# Substitutions in a nanobody against an HPt domain protein

The target is an HPt domain-containing protein from unclassified Gemmatimonadota.

Target sequence: MVSDDRLEALMRELRAQYLGDADARVAELWSDMARVEAGEREALDELRRRFHKLAGSGGSYGLDDVTTYSREGERAAKRLLDAGAPPDDAAFAELTTHVRHVADAFAAAKNADPGRLTEG

Starting nanobody, numbered sequentially along the chain: EVQLVESGGGLVQPGGSLRLSCTTSTSISSIYLIGWYRQAPGKQRELVASIISRGILDYADSMKGRFTISRDNARNTVFLEMNNLTTEDTAVYYCNALVSTGSGKFEFYWGQGTQVTVSS

The predicted pose of the binder on its target:
Amino acid sequence: MVSDDRLEALMRELRAQYLGDADARVAELWSDMARVEAGEREALDELRRRFHKLAGSGGSYGLDDVTTYSREGERAAKRLLDAGAPPDDAAFAELTTHVRHVADAFAAAKNADPGRLTEG
Amino acid sequence: EVQLVESGGGLVQPGGSLRLSCTTSTSISSIYLIGWYRQAPGKQRELVASIISRGILDYADSMKGRFTISRDNARNTVFLEMNNLTTEDTAVYYCNALVSTGSGKFEFYWGQGTQVTVSS
Repeated sequence: MVSDDRLEALMRELRAQYLGDADARVAELWSDMARVEAGEREALDELRRRFHKLAGSGGSYGLDDVTTYSREGERAAKRLLDAGAPPDDAAFAELTTHVRHVADAFAAAKNADPGRLTEG
Repeated sequence: EVQLVESGGGLVQPGGSLRLSCTTSTSISSIYLIGWYRQAPGKQRELVASIISRGILDYADSMKGRFTISRDNARNTVFLEMNNLTTEDTAVYYCNALVSTGSGKFEFYWGQGTQVTVSS
């Protein structure tokens, strides 16, 4: 007999694991940003792909802000890829803002579950 | 292992000013992103300001012109100058940095926080 309480506990544990990986996911976004800054063209598509993955997964764990901001970042990265030129300073600053907003969303969610954040 | 140590917090009257410092155990020039978050009692952690490796300054909209982030690479220190403080600025202020760990990898580090209290 599987109770609703047991299912909810499992879902909270999966959310805690997702949040425990958040620093690594955000570090990967910033690593791509550093490579975009250095002029590595493949980095922009890698950044887009990471945003896409985060947009697809955030809502599954109740992190709608992660999804929302990741979609914004994905769209900005795709627009720049379609333009076929390296981002100018304004476009780079726009991408930076999107990555920061994703990072903020993760940081806010981790603080909402302080007991789980101390485990990992 | 990178350590971030905040200082400069304390009690200040409304309208007053404080300068927070975050001293890092590694060279500021090897840090991709460094900045400040704050968390008031019962509230979510929020960005205050950050510096990104291109020298891009990123401020939360609510900090309009009152707060200034800067860095001193020789002292491995990042500053947050806070002016015209109000009771709404009362919070624990955290330093946060994204640091290269080699081989294209980055990791986040958080300080332990410094308390700022704005009270009559």

All structures here are modeled, so every effect on binding is a prediction rather than a measurement.

## 1. Y32L/L98I

Leucine replaces Y32 in CDR1, and isoleucine replaces L98 in CDR3. Their original contacts are unknown because the starting nanobody has no reliable pose. The design is predicted to bind worse than the start, which remains the incumbent. It cannot be placed reliably either, so contacts offer no explanation.

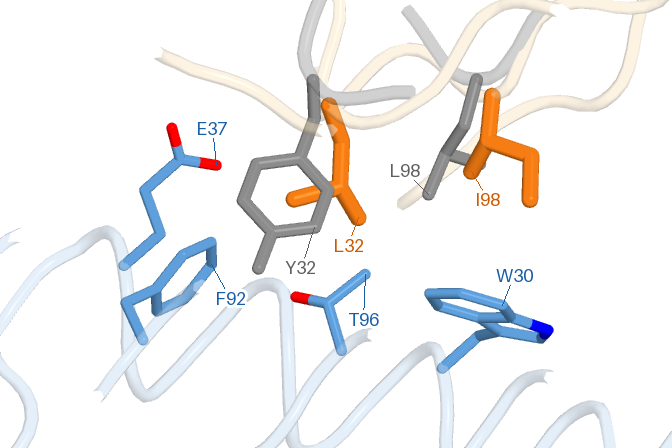
Y32L/L98I near target W30, E37, F92 and T96, with old side chains gray, new ones orange and target residues blue. In every panel, a dashed line is a polar contact in that particular model; the description keeps to bonds found in a majority of the models.

## 2. Y32K/G104R/F108L

These substitutions remove two aromatic rings and add two positive charges across CDR1 and CDR3, again at positions with no known partners. The combination underperforms in silico and is dropped. Its binding mode is uncertain, leaving the cause open.

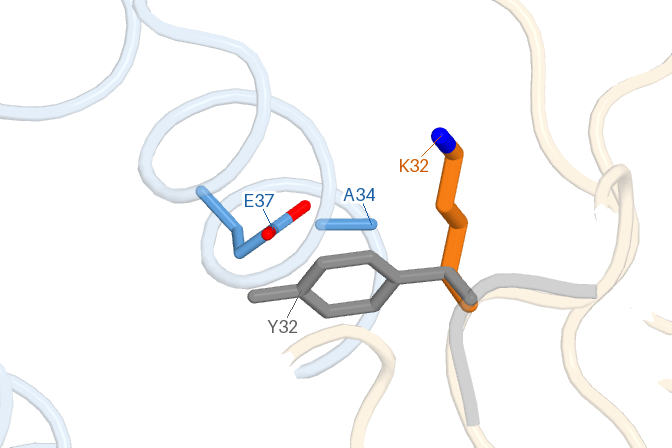
Y32K with target A34 and E37.

## 3. S53R/D58E/L98I

In CDR2, S53 becomes a long cation and D58 a longer acid, while L98I returns in CDR3. None of the old residues has assignable contacts. The design is predicted to bind far better and becomes the incumbent.

A defined pose now appears. Binder R53 forms salt bridges with target E37 and D89 and lies against D89 and F92. Binder E58 pairs with target R100 and both touches and hydrogen-bonds to T97, while binder I98 rests on target W30. Long, complementary charges plausibly reach partners that serine and aspartate cannot, although no substitution can be credited alone.

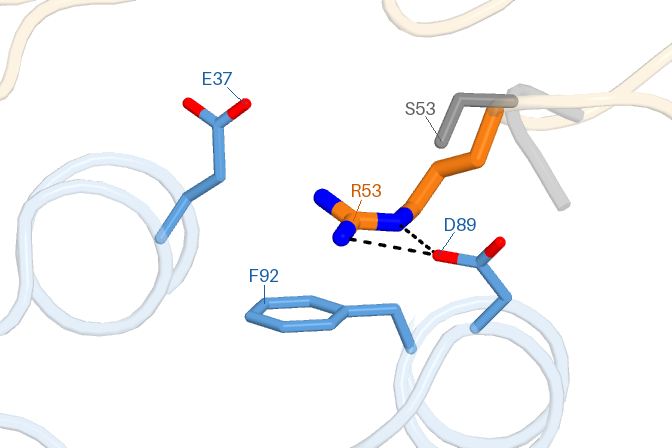
S53R with target E37, D89 and F92.

## 4. L33S/E107F

Binder L33 in CDR1 only grazes target T96 and R100, and binder E107 in CDR3 has no consistent partner. Replacing both is predicted to be advantageous, and this design takes over as the incumbent.

The new S33 hydrogen-bonds to target R100, though binder L47 loses its contact with that arginine. Binder F107 makes no lasting contact. A small hydroxyl probably suits the arginine better than leucine does, but an indirect contribution from E107F remains possible.

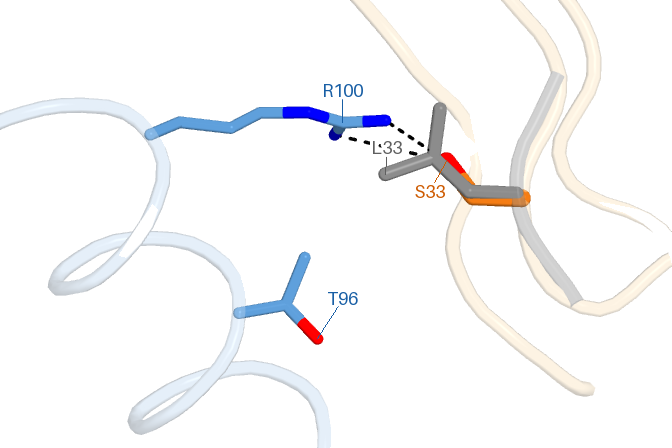
L33S with target T96 and R100.

## 5. I98V/S100N

In CDR3, I98 sits against target W30, and binder S100 hydrogen-bonds to target E37. Shortening the first and enlarging the second is predicted to be highly damaging. No dependable pose emerges. Valine may cover the tryptophan less well, and asparagine may not fit the serine's hydrogen-bond geometry.

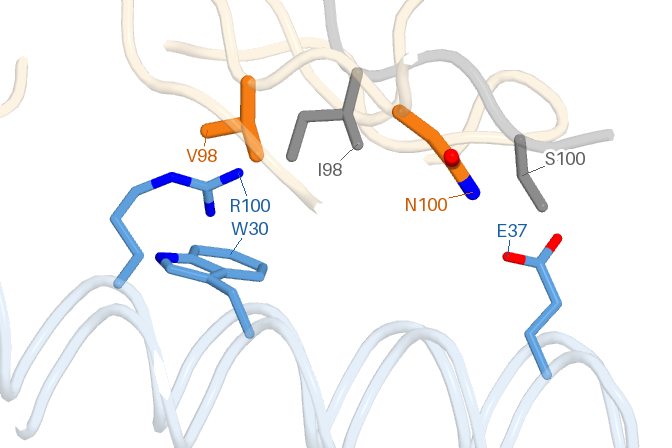
I98V/S100N with target W30, E37 and R100.

## 6. Y32L/I34M/S100V

Binder Y32 lies against target E37 and F92 and hydrogen-bonds to T96. Binder I34 has no regular partner, and S100 bonds to target E37. The design underperforms the incumbent by a wide margin in silico. Its contacts cannot be assigned, but removing two hydrogen-bonding hydroxyls is a likely cost.

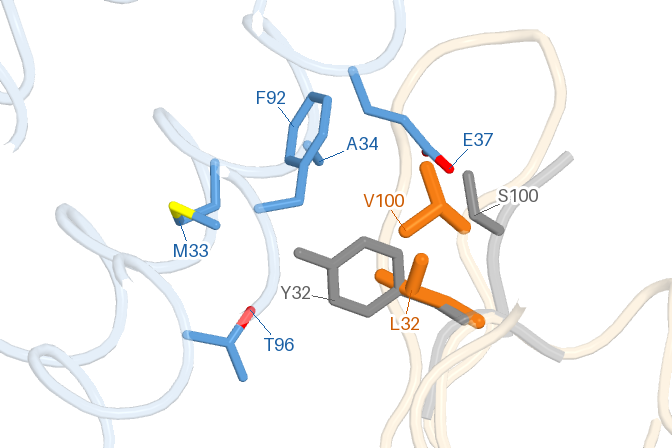
Y32L/S100V overlaid near target M33, A34, E37, F92 and T96.

## 7. Y32L/S100V

This design keeps binder I34 while removing the same hydroxyls, which bond to target T96 and E37. It is predicted to bind far worse.

Binder L32 touches target W30 and F92, and V100 touches target A34, but both hydrogen bonds are gone. Binder Y37 gains a hydrogen bond to target D104 and L47 regains target R100, while Q44 and R53 lose packing against target A107 and D89, respectively. The new contacts apparently cannot make up the loss, and I34M is not needed for a large drop.

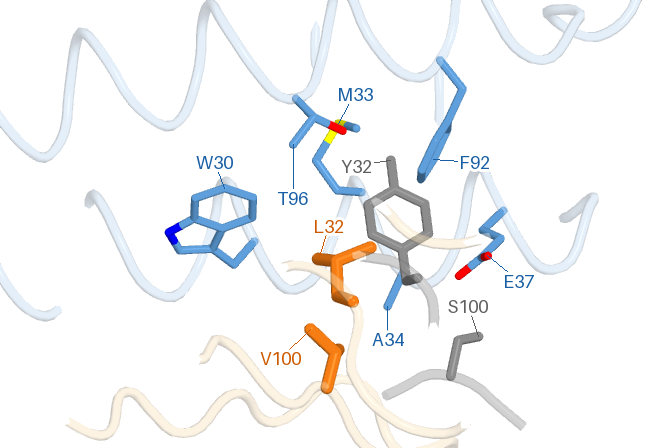
Y32L/S100V with target W30, M33, A34, E37, F92 and T96.

## 8. I56N/F108D

I56 in CDR2 covers target D89, A90 and A93, and F108 in CDR3 leans on target W30. Making both polar is predicted to be strongly deleterious. The pose becomes uncertain, perhaps because an amide and an acid are poor partners for alanine methyl groups and an indole ring.

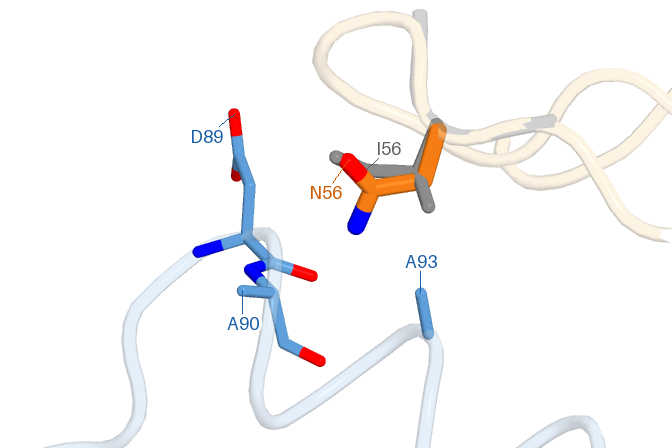
I56N overlaid near target D89, A90 and A93.

## 9. Y32L/I52L/F108E

I52 in CDR2 fits against target A93 and T96. It changes along with Y32, which meets target E37, F92 and T96, and F108, which meets target W30. Predicted binding is much worse, with no trustworthy pose. Losing two rings and placing a charge by the tryptophan could both contribute.

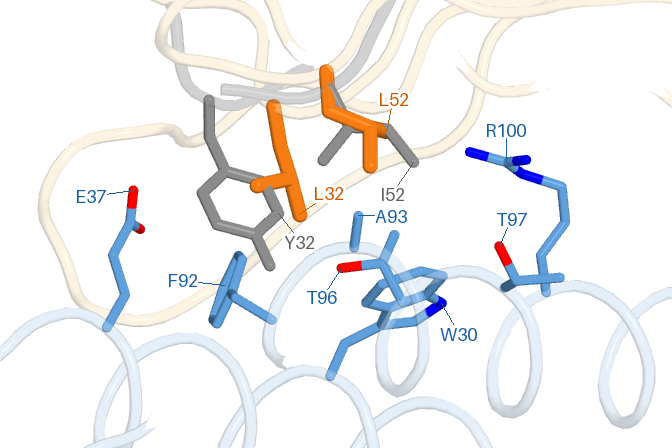
Y32L/I52L with target W30, E37, F92, A93, T96, T97 and R100.

## 10. Y32L/S33A/I52L

Binder Y32 and S33 hydrogen-bond to target T96 and R100, respectively, and I52 contacts target A93 and T96. Together, the substitutions are predicted to be very damaging.

L52 keeps its predecessor's partners, but L32 retains only target F92, and A33 merely brushes target R100. Binder R53 also loses its salt bridge to target D89, although binder Y37 gains a bond to target D104. The lost polar interactions seem the likeliest cause.

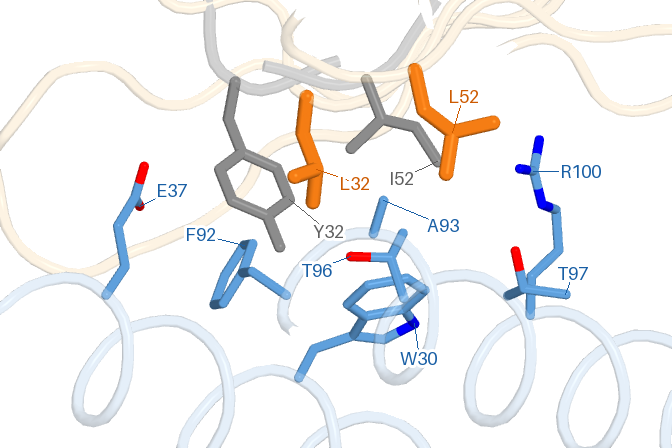
Y32L/I52L alongside target W30, E37, F92, A93, T96, T97 and R100.

## 11. I28L/S33A/I52L

I28 in CDR1 has no persistent contact, S33 bonds to target R100, and I52 touches target A93 and T96. In silico, this design underperforms badly and lacks a clear pose. Keeping Y32 is therefore not enough, and the missing serine hydroxyl or the altered branching of either isoleucine may be responsible.

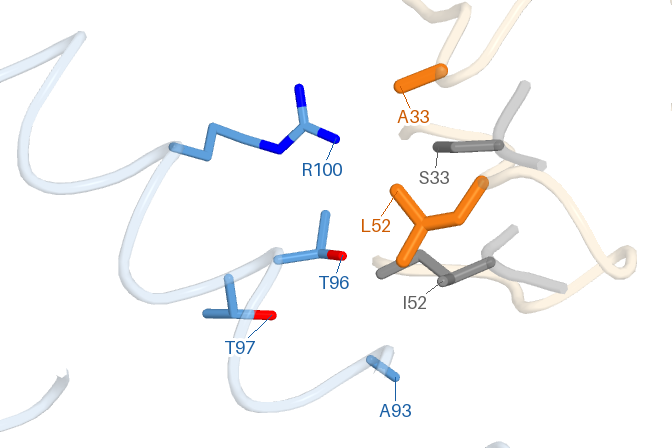
S33A/I52L with target A93, T96, T97 and R100.

## 12. I52Q/E58L/G102I

Binder I52 rests on target A93 and T96, E58 engages target T97 and R100, and G102 in CDR3 skims target A38. The design is predicted to bind far worse.

The nanobody adopts a different pose, with L58 on target V26 and A27, Q52 just reaching target W30, and I102 without a stable partner. Losing the salt bridge and nearby nonpolar packing may unseat CDR2.

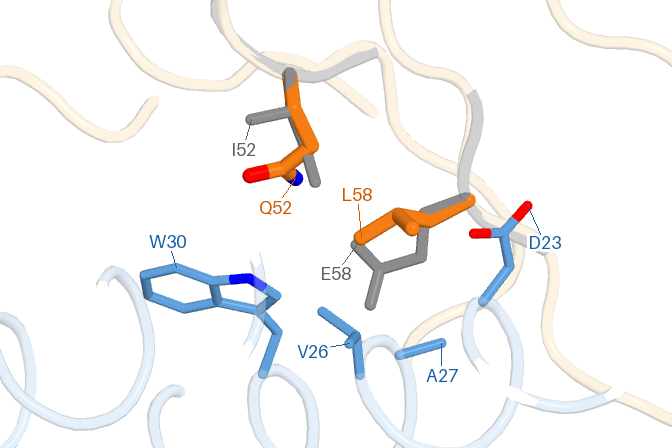
I52Q/E58L overlaid near target D23, V26, A27 and W30.

## 13. Y32F/I98V/S103R

Y32F removes the hydroxyl that bonds to target T96, I98V trims a side chain on target W30, and S103R enlarges a CDR3 residue that grazes target A38. The set is predicted to be severely deleterious. Without a reliable pose, the two small deletions cannot be separated from the added bulk and charge.

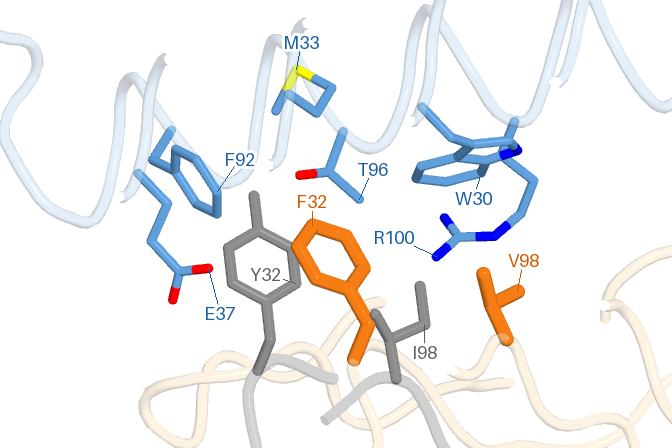
Y32F/I98V with target W30, M33, E37, F92, T96 and R100.

## 14. Y32F/S100V/K105I

Binder Y32 and S100 supply hydrogen bonds to target T96 and E37, while K105 in CDR3 lightly touches target A34. This design greatly underperforms in silico.

F32 contacts target W30 and F92, but neither V100 nor I105 holds a contact. Binder Y37 picks up target D104, and R53 loses target D89. The ring alone does not seem to preserve the polar network when both hydroxyls are missing.

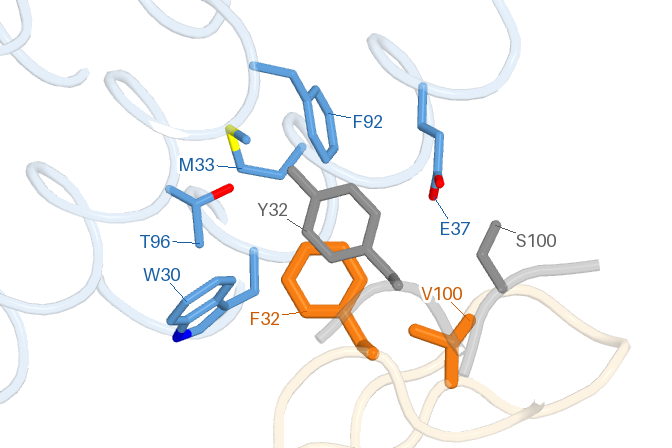
Y32F/S100V with target W30, M33, E37, F92 and T96.

## 15. I34M/S100V

Binder I34 has no consistent contact, and S100 bonds to target E37. Changing them with Y32 intact is predicted to be highly damaging, and the pose is unresolved. Valine's inability to bond to the carboxylate is a plausible reason, though methionine could also disturb CDR1 from within.

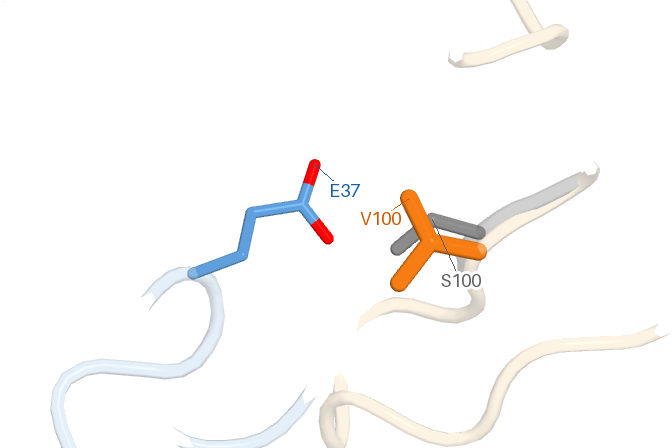
S100V overlaid near target E37.

## 16. I28L/I52T

Binder I28 lacks a regular partner, whereas I52 sits on target A93 and T96. Much worse binding is predicted for this pair, and no clear pose results. Threonine keeps the branching of isoleucine but is smaller and more polar, so it may fill the site poorly. An effect of I28L cannot be excluded.

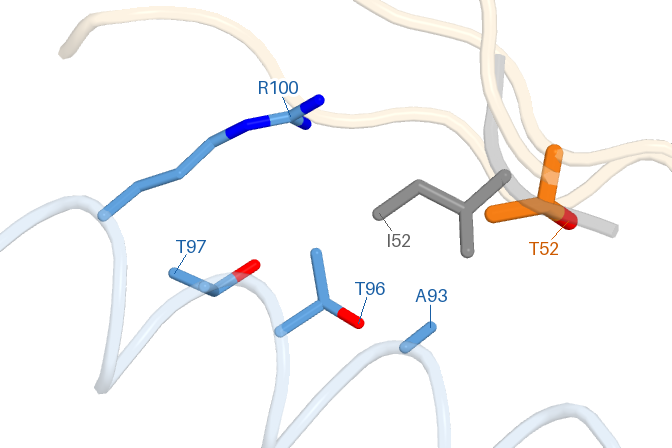
I52T overlaid near target A93, T96, T97 and R100.

## 17. I56W/G102L/F106Y

All three residues grow: I56 on target D89, A90 and A93, G102 beside target A38, and CDR3's F106 on target W30, M33 and A34. The result is predicted to be strongly deleterious. The nanobody cannot be placed with confidence, possibly because these helical surfaces leave little room for extra bulk.

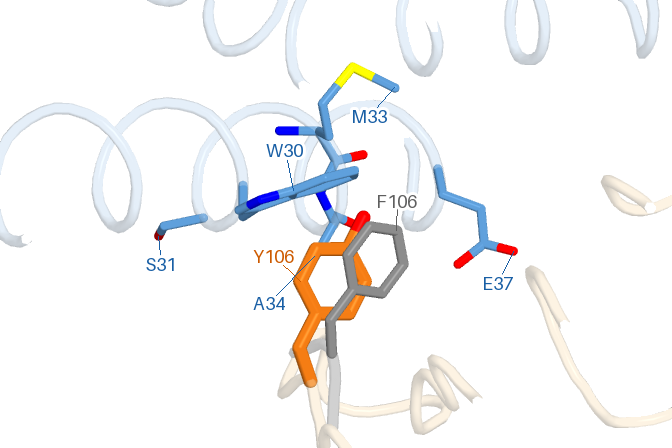
F106Y overlaid near target W30, S31, M33, A34 and E37.

## 18. Y32F/I52L/F108E

Binder Y32 contacts target E37, F92 and T96, I52 contacts target A93 and T96, and F108 contacts target W30. The design is predicted to bind far worse than the incumbent.

In a shifted pose, F32 spreads over target W30, M33, A34, E37 and F92, and L52 meets target F92 and T96. E108 finds no stable partner, and R53 loses target D89. Broader packing and a new backbone bond from G104 to target S31 apparently do not offset the lost interactions.

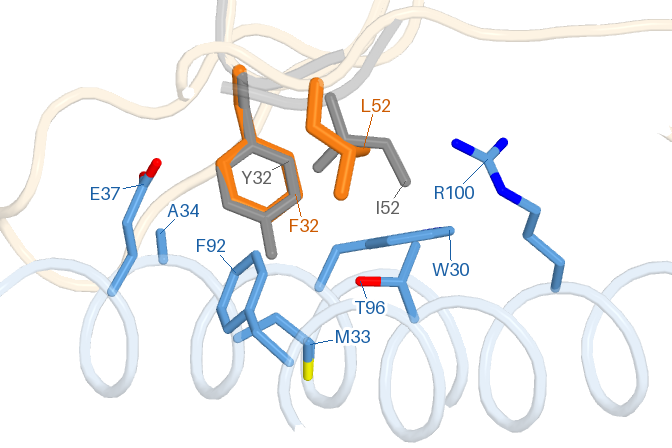
Y32F/I52L overlaid near target W30, M33, A34, E37, F92, T96 and R100.

## What the predictions favor

The best design overall is design 4, which carries L33S/S53R/D58E/L98I/E107F and is predicted to bind far better than the start.

Final sequence: EVQLVESGGGLVQPGGSLRLSCTTSTSISSIYSIGWYRQAPGKQRELVASIIRRGILEYADSMKGRFTISRDNARNTVFLEMNNLTTEDTAVYYCNAIVSTGSGKFFFYWGQGTQVTVSS

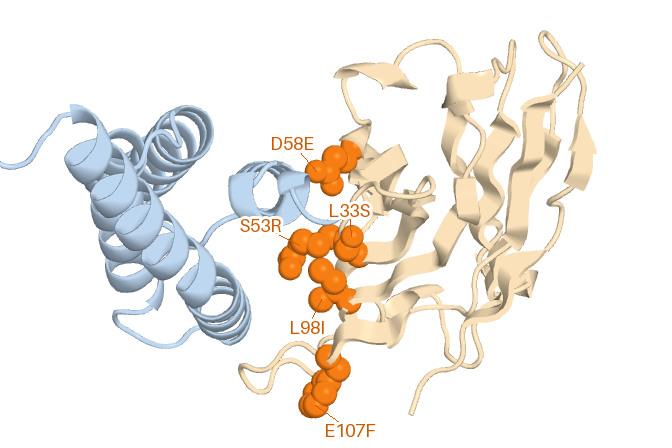
The whole final complex, with the target pale blue, the binder pale orange and side chains that differ from the start as orange spheres.

The predictions favor long, complementary charges in CDR2. Binder R53 pairs with target E37 and D89, R54 with target D89, and E58 with target R100. Hydroxyls complete this network: binder S33, Y37 and S50 bond to target R100, Y32 to target T96, and S100 to target E37.

They also favor well-fitted nonpolar side chains. Binder I52 and I56 cover the helix around target A93, while binder I98, F106 and F108 gather around target W30. Framework Q44 adds packing against target A107 and A108.

The changes to avoid are stripping hydroxyls from binder positions 32, 33 and 100, removing the acid at 58, and making the packing residues polar or changing their size or branching. Every design combines several substitutions, so these preferences are inferred from patterns, and no single position's contribution is isolated.